# Side-chain substitutions in a nanobody against a Bacteroidota response regulator receiver

The target was a response regulator receiver from Bacteroidota.

Target sequence: MRNLKNLLVDDDEISLMLSEMMFEKDSFFEEPKKFLDGTYALEYLKQDYSDDKTYAIILDINMPLMNGWEFLESIEPFVSAQNTYVFMLSSSSDQSDIEKSNTIDLVKGYFTKPLQTEHLNKIQELINK

Starting nanobody, numbered sequentially along the chain: QVQLVESGGGLVQAGGSLRLSCAASGITLSSYAMGWYRQAPGKERELVAGISRSGSQTYYADSVKGRFTISRDNAKNTVYLQMNSLKPEDTAVYYCAAYAVTGGRPRYWGQGTQVTVSS

Here is the predicted structure of the unmutated complex.
């Protein structure tokens, strides 16, 4: 049994709609919560975070005000890599971003937009271990 | 009470055109990103076109690019799908959907309108 919380954090409305649609097609994932701004997602996590829940966070890198890296820095003090799975979602496969993501325990994968079924399958495999 | 009502479907010959409309009541569409979906018999529902709240960003499935155009008129609380150069494989029930841009729900669906393209 799993109390899985799916968060989509991206400043692009179309990207959020496309990502939400992929989650809707998959019977494993519950309805995600969508955030256009990392600061709103941060406030949500501050209030909702619990060690007995599992979090899958699909996180855009390039966002105004609080980019994906700044978001990661902001949650790191209070979330655990044991129950929090971050997946970076980017428009391109920038090698420096990929290398940076590999140094962060919370980050479990790096995907290129758009979110696809194969990405959801990888997320499910990691969470179900 | 929220309603999305599609209209403009029907029977059309291949190569023809149709314009679908999605009129909303009970919500203000300018607060929602909108999508047009279709579902053919025995197939899963697919997103064919999407449009941001302001209309500044759009999306089209590869199968319809260059033939379909999504647009919105927020003053009329309506979203449109112009479908040109129709093919028999475009035959489906077409649905409009309104997506809350943030949070989870609400999400709203229309009841659908049938589009049939004969060869």
């Amino acid at each position: 049994m799993r109390n899985l919380k799916n968060l989509l954090v991206d400043d692009d409305e179309i990207s959020l709609m496309l990502s939400e649609m992929m989650f809707e097609k998959d019977s494993f994932f519950e309805e995600p919560k969508k955030f256009l701004d990392g600061t709103y997602a941060l406030e949500y996590l501050k209030q909702d975070y619990s060690d007995d829940k599992t979090y899958a966070i699909i996180l855009d890198i390039n966002m105004p005000l609080m980019n994906g890296w700044e978001f990661l820095e902001s949650i790191e003090p209070f979330v655990s890599a044991q129950n929090t799975y971050v997946f970076m979602l980017s428009s391109s496969s920038d090698q420096s971003d990929i290398e940076k993501s590999n140094t962060i325990d919370l980050v479990k994968g790096y995907f290129t937009k758009p979110l696809q079924t194969e990405h959801l399958n990888k997320i499910q495999e990691l969470i179900n271990k | 009470q929220v309603q999305l009502v599609e209209s403009g479907g029907g029977l059309v010959q291949a190569g023809g055109s149709l314009r679908l409309s999605c009129a909303a009541s009970g919500i203000t569409l300018s607060s929602y990103a909108m999508g047009w979906y279709r579902q053919a018999p025995g197939k899963e529902r697919e997103l064919v076109a999407g449009i941001s709240r302001s209309g500044s960003q759009t999306y089209y499935a590869d199968s319809v690019k260059g033939r379909f155009t999504i647009s919105r008129d927020n003053a009329k609380n309506t979203v449109y799908l112009q479908m040109n150069s129709l093919k028999p494989e475009d035959t489906a029930v077409y649905y409009c959907a309104a997506y809350a841009v943030t949070g989870g729900r609400p999400r709203y669906w229309g009841q659908g309108t049938q589009v049939t393209v004969s060869s």

All structures and effects on binding described here were computed from modelled interfaces, and none was measured.

## The CDR2 and CDR3 loops

The first step introduced Gln57Trp in the nanobody's CDR2, where the glutamine had only grazed target Asp12, Glu13 and Ile14. The substitution was predicted to impair binding severely, and the starting design remained the baseline. No reliable binding mode emerged, perhaps because a rigid indole ring was difficult to fit where a flexible polar chain had been.

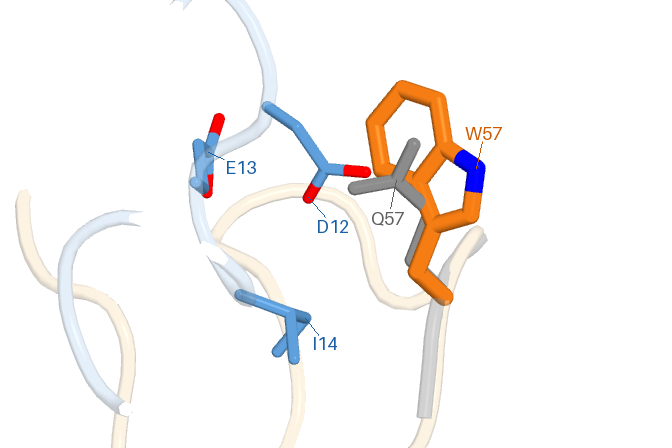
Gln57Trp overlaid on the earlier pose near target Asp12, Glu13 and Ile14, with the old side chain in gray, the new one in orange and target residues in blue. Each close-up shows one of several predicted models, with close polar atoms joined by dashes; the text follows the consensus of the predictions, so the two can differ.

Ile51Tyr + Gly104Ala changed a CDR2 residue lying loosely against target Ile14 and Met17, and a CDR3 glycine that skimmed the target from Glu31 to Lys34. The calculation strongly disfavored the pair, which was discarded. The variant could not be placed with confidence. Both substitutions added bulk, but their effects could not be separated.

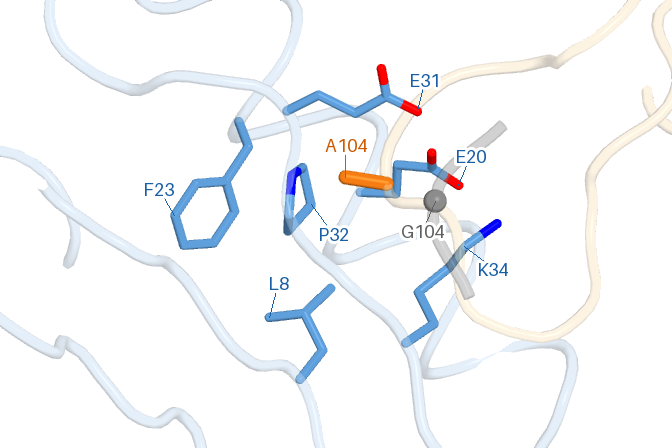
Gly104Ala overlaid on the earlier pose, with nearby target residues including Glu31, Pro32 and Lys34.

Next came Thr102Phe, at a CDR3 position that rested against target Leu36. This was predicted to destabilize the complex greatly and was not retained. The model found no dependable pose. Although phenylalanine can pair well with leucine, the ring may have been too large for this part of the loop.

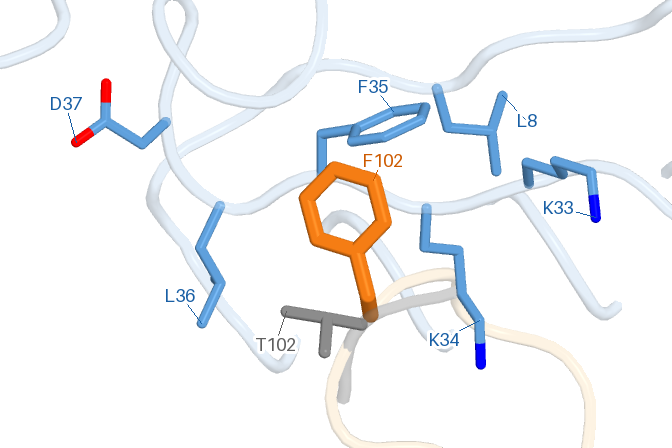
Thr102Phe overlaid on the earlier pose beside target Lys34, Phe35 and Leu36.

Arg53Gly + Arg107Lys altered arginines in CDR2 and CDR3. Arg53 had lain against target Glu13, forming a salt bridge and a backbone hydrogen bond, while Arg107 had packed and paired with target Glu24. Predicted binding weakened sharply, so the baseline stood. The variant's placement was uncertain. Glycine cannot form a salt bridge, which offered a plausible cause, although the lysine might also have contributed.

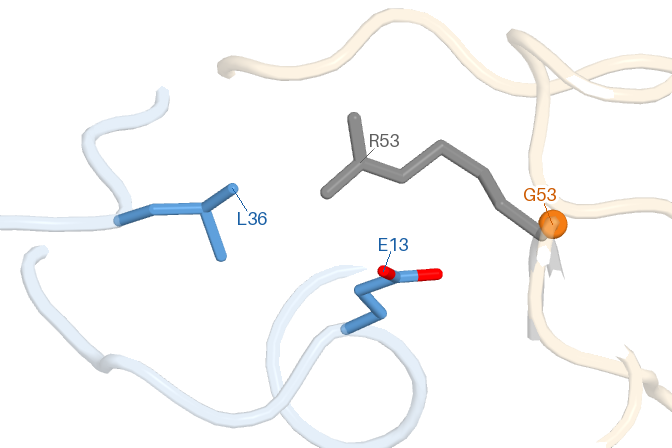
Arg53Gly overlaid on the earlier pose near target Glu13 and Leu36.

## Positions facing Glu13, Glu31 and Met17

In CDR1, Ala33Val replaced a methyl group that just reached Glu13 on the target's helix. The substitution was predicted to improve binding and entered the baseline. Valine packed against Glu13, although the backbone hydrogen bond between nanobody Gly103 and target Lys34 disappeared. The small branched side chain probably filled spare room beside the glutamate's aliphatic stem.

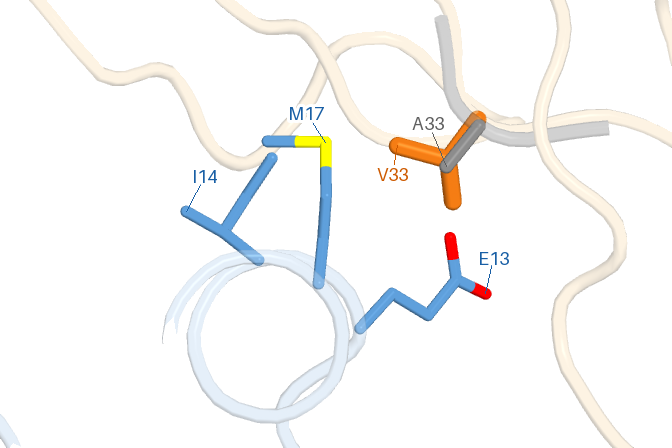
Ala33Val with target Glu13, Ile14 and Met17.

The following step made Gly104Thr in CDR3, where glycine had brushed target Glu31 and Lys34. The calculation favored it, and it was carried forward. Threonine lay against target Glu31 and Lys33, the bond from Gly103 to Lys34 returned, and framework Tyr37 came to rest on target Met21. A short polar side chain may have helped seat the loop on this charged surface. Its acceptance also suggested that Ile51Tyr had been the greater burden in the earlier pair containing Gly104Ala.

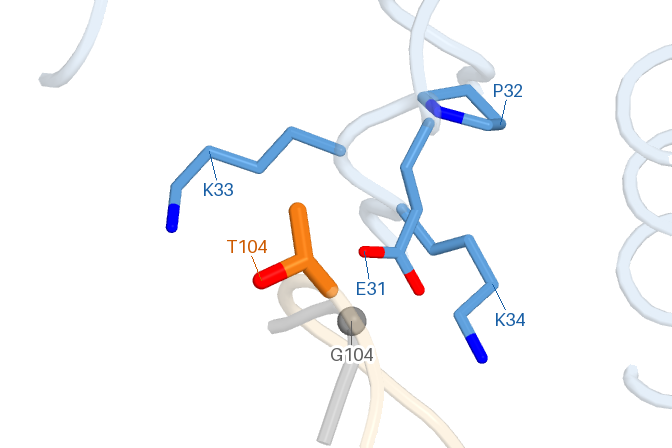
Gly104Thr beside target Glu31, Pro32, Lys33 and Lys34.

Leu29Ile + Tyr99His combined a CDR1 position with no persistent target contact and a CDR3 position packed against target Met17. Together they were predicted to stabilize the complex, and both joined the baseline. Ile29 remained uninvolved with the target, His99 preserved the methionine contact, and nanobody Arg107 gained a salt bridge to target Glu20. The smaller ring may have let CDR3 settle closer to the helix, but an indirect effect of Ile29 could not be excluded.

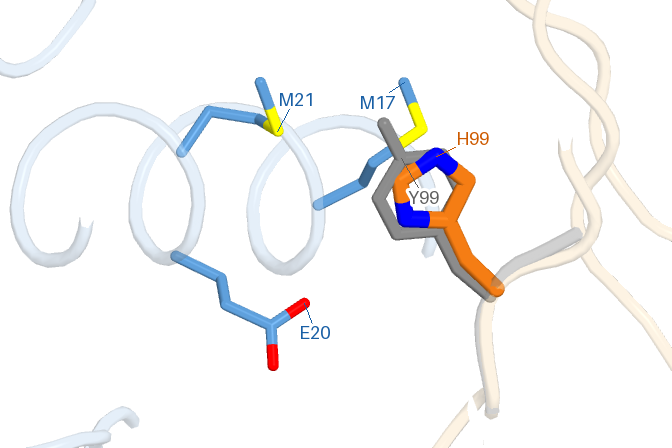
Tyr99His with target Met17, Glu20 and Met21.

Ser52Asn + Pro106Leu changed a CDR2 serine that by then touched target Glu13 and Ile14 only lightly, and a CDR3 proline that made no lasting contact. The pair was predicted to strengthen binding and became part of the baseline. Asn52 packed against both helix residues, whereas Leu106 did not engage the target. Neighboring Arg105 exchanged its salt bridge with target Glu31 for one with Glu24, and gained packing on Glu20 and a backbone hydrogen bond to Glu31. Either asparagine's longer reach or the release of proline's backbone constraint could have been responsible.

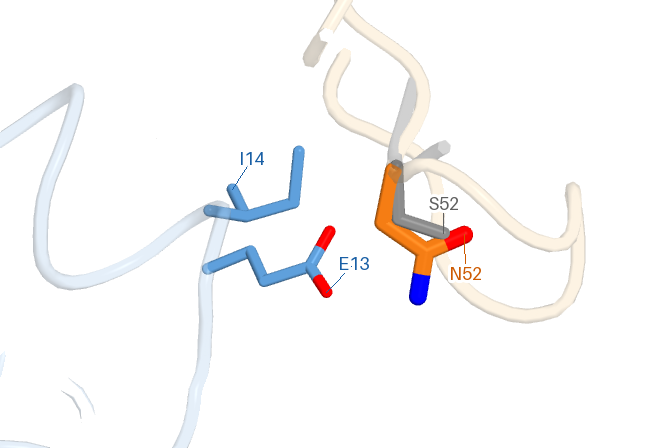
Ser52Asn beside target Glu13 and Ile14.

## The target's acidic surface

Arg53Lys kept the positive charge of the CDR2 residue that held target Glu13 through packing, a salt bridge and a backbone hydrogen bond. It was predicted to weaken binding greatly, and arginine stayed. Lysine reproduced each of those interactions, and nanobody Tyr59 gained contact with target Ile14, so the contacts did not explain the result. Arginine's broad, flat guanidinium group may have met the glutamate in a way that an amine could not.

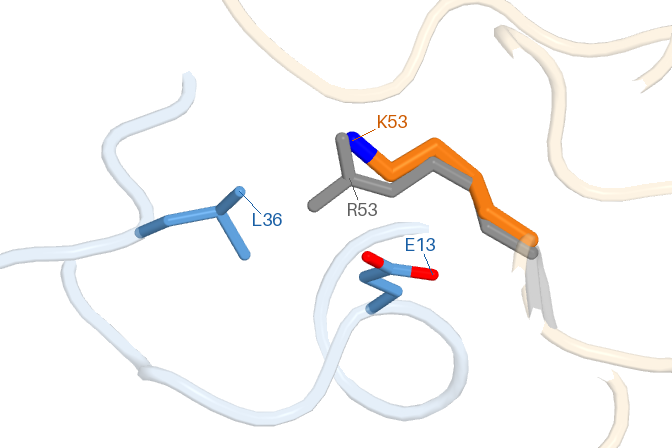
Arg53Lys with target Glu13 and Leu36.

Gln57Ser + Thr104Gly shortened the CDR2 residue skirting target Asp12 and Ile14 and removed the CDR3 side chain resting on target Glu31. Predicted binding was essentially unchanged, and the baseline was kept. Ser57 grazed Ile14, while Gly104 made only faint contacts with Glu20 and the stretch from Glu31 to Lys34. Threonine thus appeared dispensable in this context, unless the serine had offset its loss.

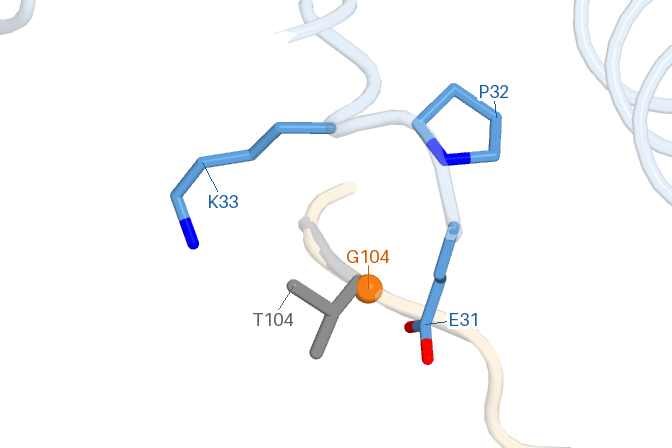
Thr104Gly near target Glu31, Pro32 and Lys33.

In Arg53Gln + Arg105Lys, the first arginine had paired with target Glu13. The second had lain across Glu20, Glu24 and Glu31, with a salt bridge to Glu24 and a backbone hydrogen bond to Glu31. The combination was heavily disfavored by the calculation and was dropped. Gln53 kept the packing and hydrogen bond but lost the salt bridge. Lys105 still paired with Glu24 and added a backbone hydrogen bond to Glu20, while Arg107 lost its bridge to Glu20. Given the result for Arg53Lys, replacing Arg53 might have been enough, leaving the effect of Lys105 unresolved.

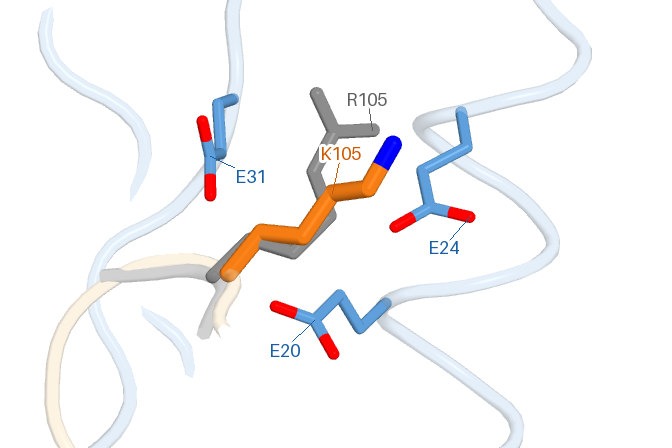
Arg105Lys among target Glu20, Glu24 and Glu31.

Val101Glu placed an acid at a CDR3 position packed against target Glu13 and Leu36. It was predicted to destabilize the complex markedly, and valine was retained. The glutamate touched the same residues, but probably suffered from repulsion by Glu13 and from the cost of shielding its charge from water beside a leucine.

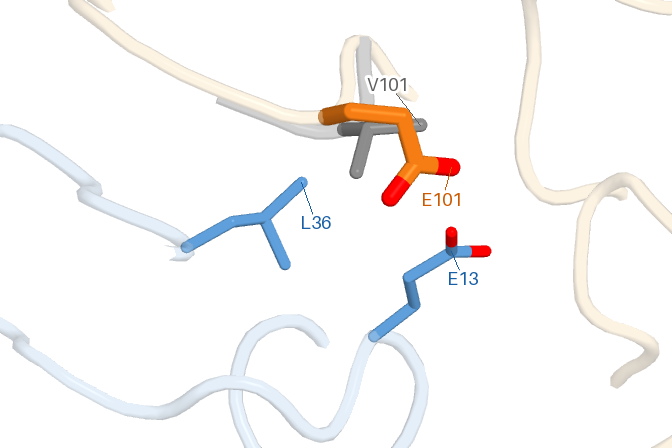
Val101Glu with target Glu13 and Leu36.

## Around Ile14, Lys34 and Met17

Asn52His + Ala100Thr enlarged the CDR2 residue lying on target Ile14 and Glu13, along with the CDR3 residue that made a backbone hydrogen bond to target Lys34. The pair was predicted to impair binding substantially and was set aside. The original contacts survived, and His52 added a hydrogen bond to target Asp12. Nanobody Leu47 reached Met17 and Leu18, and Tyr59 reached Ile14, but Arg107 no longer paired with Glu20. The added bulk may have shifted the nanobody unfavorably, though neither substitution could be singled out.

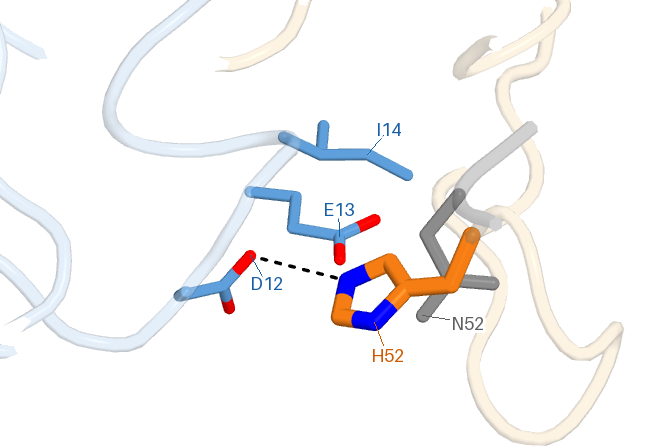
Asn52His beside target Asp12, Glu13 and Ile14.

Gly103Phe added a ring to the CDR3 residue whose main chain bonded to that of target Lys34. The calculation disfavored it by a wide margin, leaving the baseline in place. The bond persisted and the ring packed against target Lys33, Phe35 and Tyr44, so lost contacts were not the explanation. The loop may have needed a backbone conformation that glycine adopts more easily.

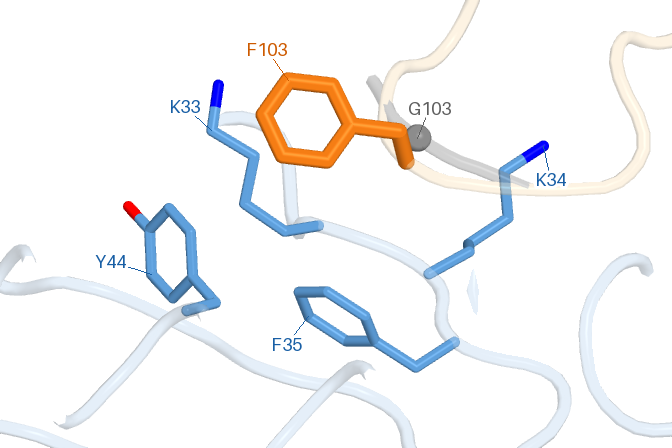
Gly103Phe with target Lys33, Lys34, Phe35 and Tyr44.

His99Ala + Thr102Ile altered CDR3 residues that rested on target Met17 and Leu36, respectively. Binding was predicted to weaken severely, and neither substitution was adopted. No trustworthy pose was obtained. Removing the ring could have left Met17 poorly covered, while isoleucine, like phenylalanine earlier, might have been too bulky or too nonpolar at position 102.

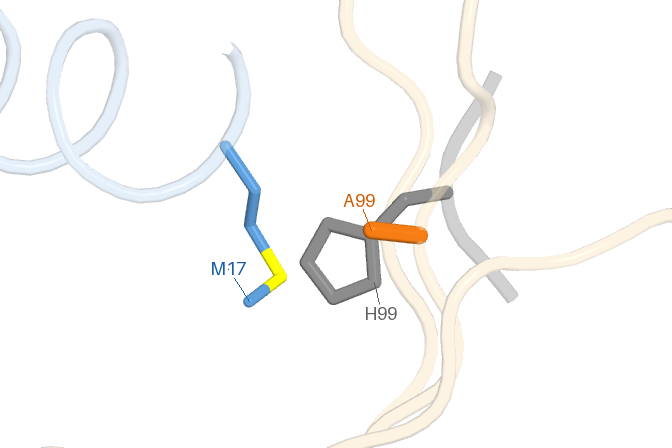
His99Ala beside target Met17.

## What the target required of a binder

The best design carried Leu29Ile + Ala33Val + Ser52Asn + Tyr99His + Gly104Thr + Pro106Leu. Its interface was modelled with confidence, and it was predicted to bind far better than the starting nanobody.

Final sequence: QVQLVESGGGLVQAGGSLRLSCAASGITISSYVMGWYRQAPGKERELVAGINRSGSQTYYADSVKGRFTISRDNAKNTVYLQMNSLKPEDTAVYYCAAHAVTGTRLRYWGQGTQVTVSS

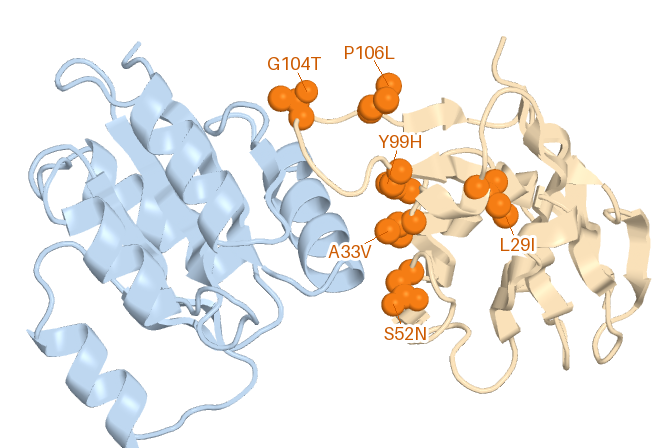
The final complex, with the target in pale blue, the nanobody in pale orange and the side chains that differ from the start as orange spheres.

The predictions favored a nanobody that surrounded target Glu13 with arginine at position 53 and compact, uncharged side chains at Val33, Asn52 and Val101. The helix's hydrophobic face was covered by Val33 and the His99 ring at Met17, Tyr59 at Leu18, and framework Tyr37 and Leu47 at Met21. Arg105 and Arg107 supplied positive charge opposite Glu20 and Glu24, although neither was varied alone. Along the target's strand and adjoining loops, small residues were preferred: Ala100 and Gly103 made backbone bonds to Lys34, Thr102 met Leu36, and position 104 accepted threonine or glycine.

The calculations argued against replacing Arg53, even with lysine, against an acid at position 101, and against large aromatic residues at positions 57, 102 and 103. They favored modest additions where contact was loose, and extra contacts alone did not ensure stronger predicted binding.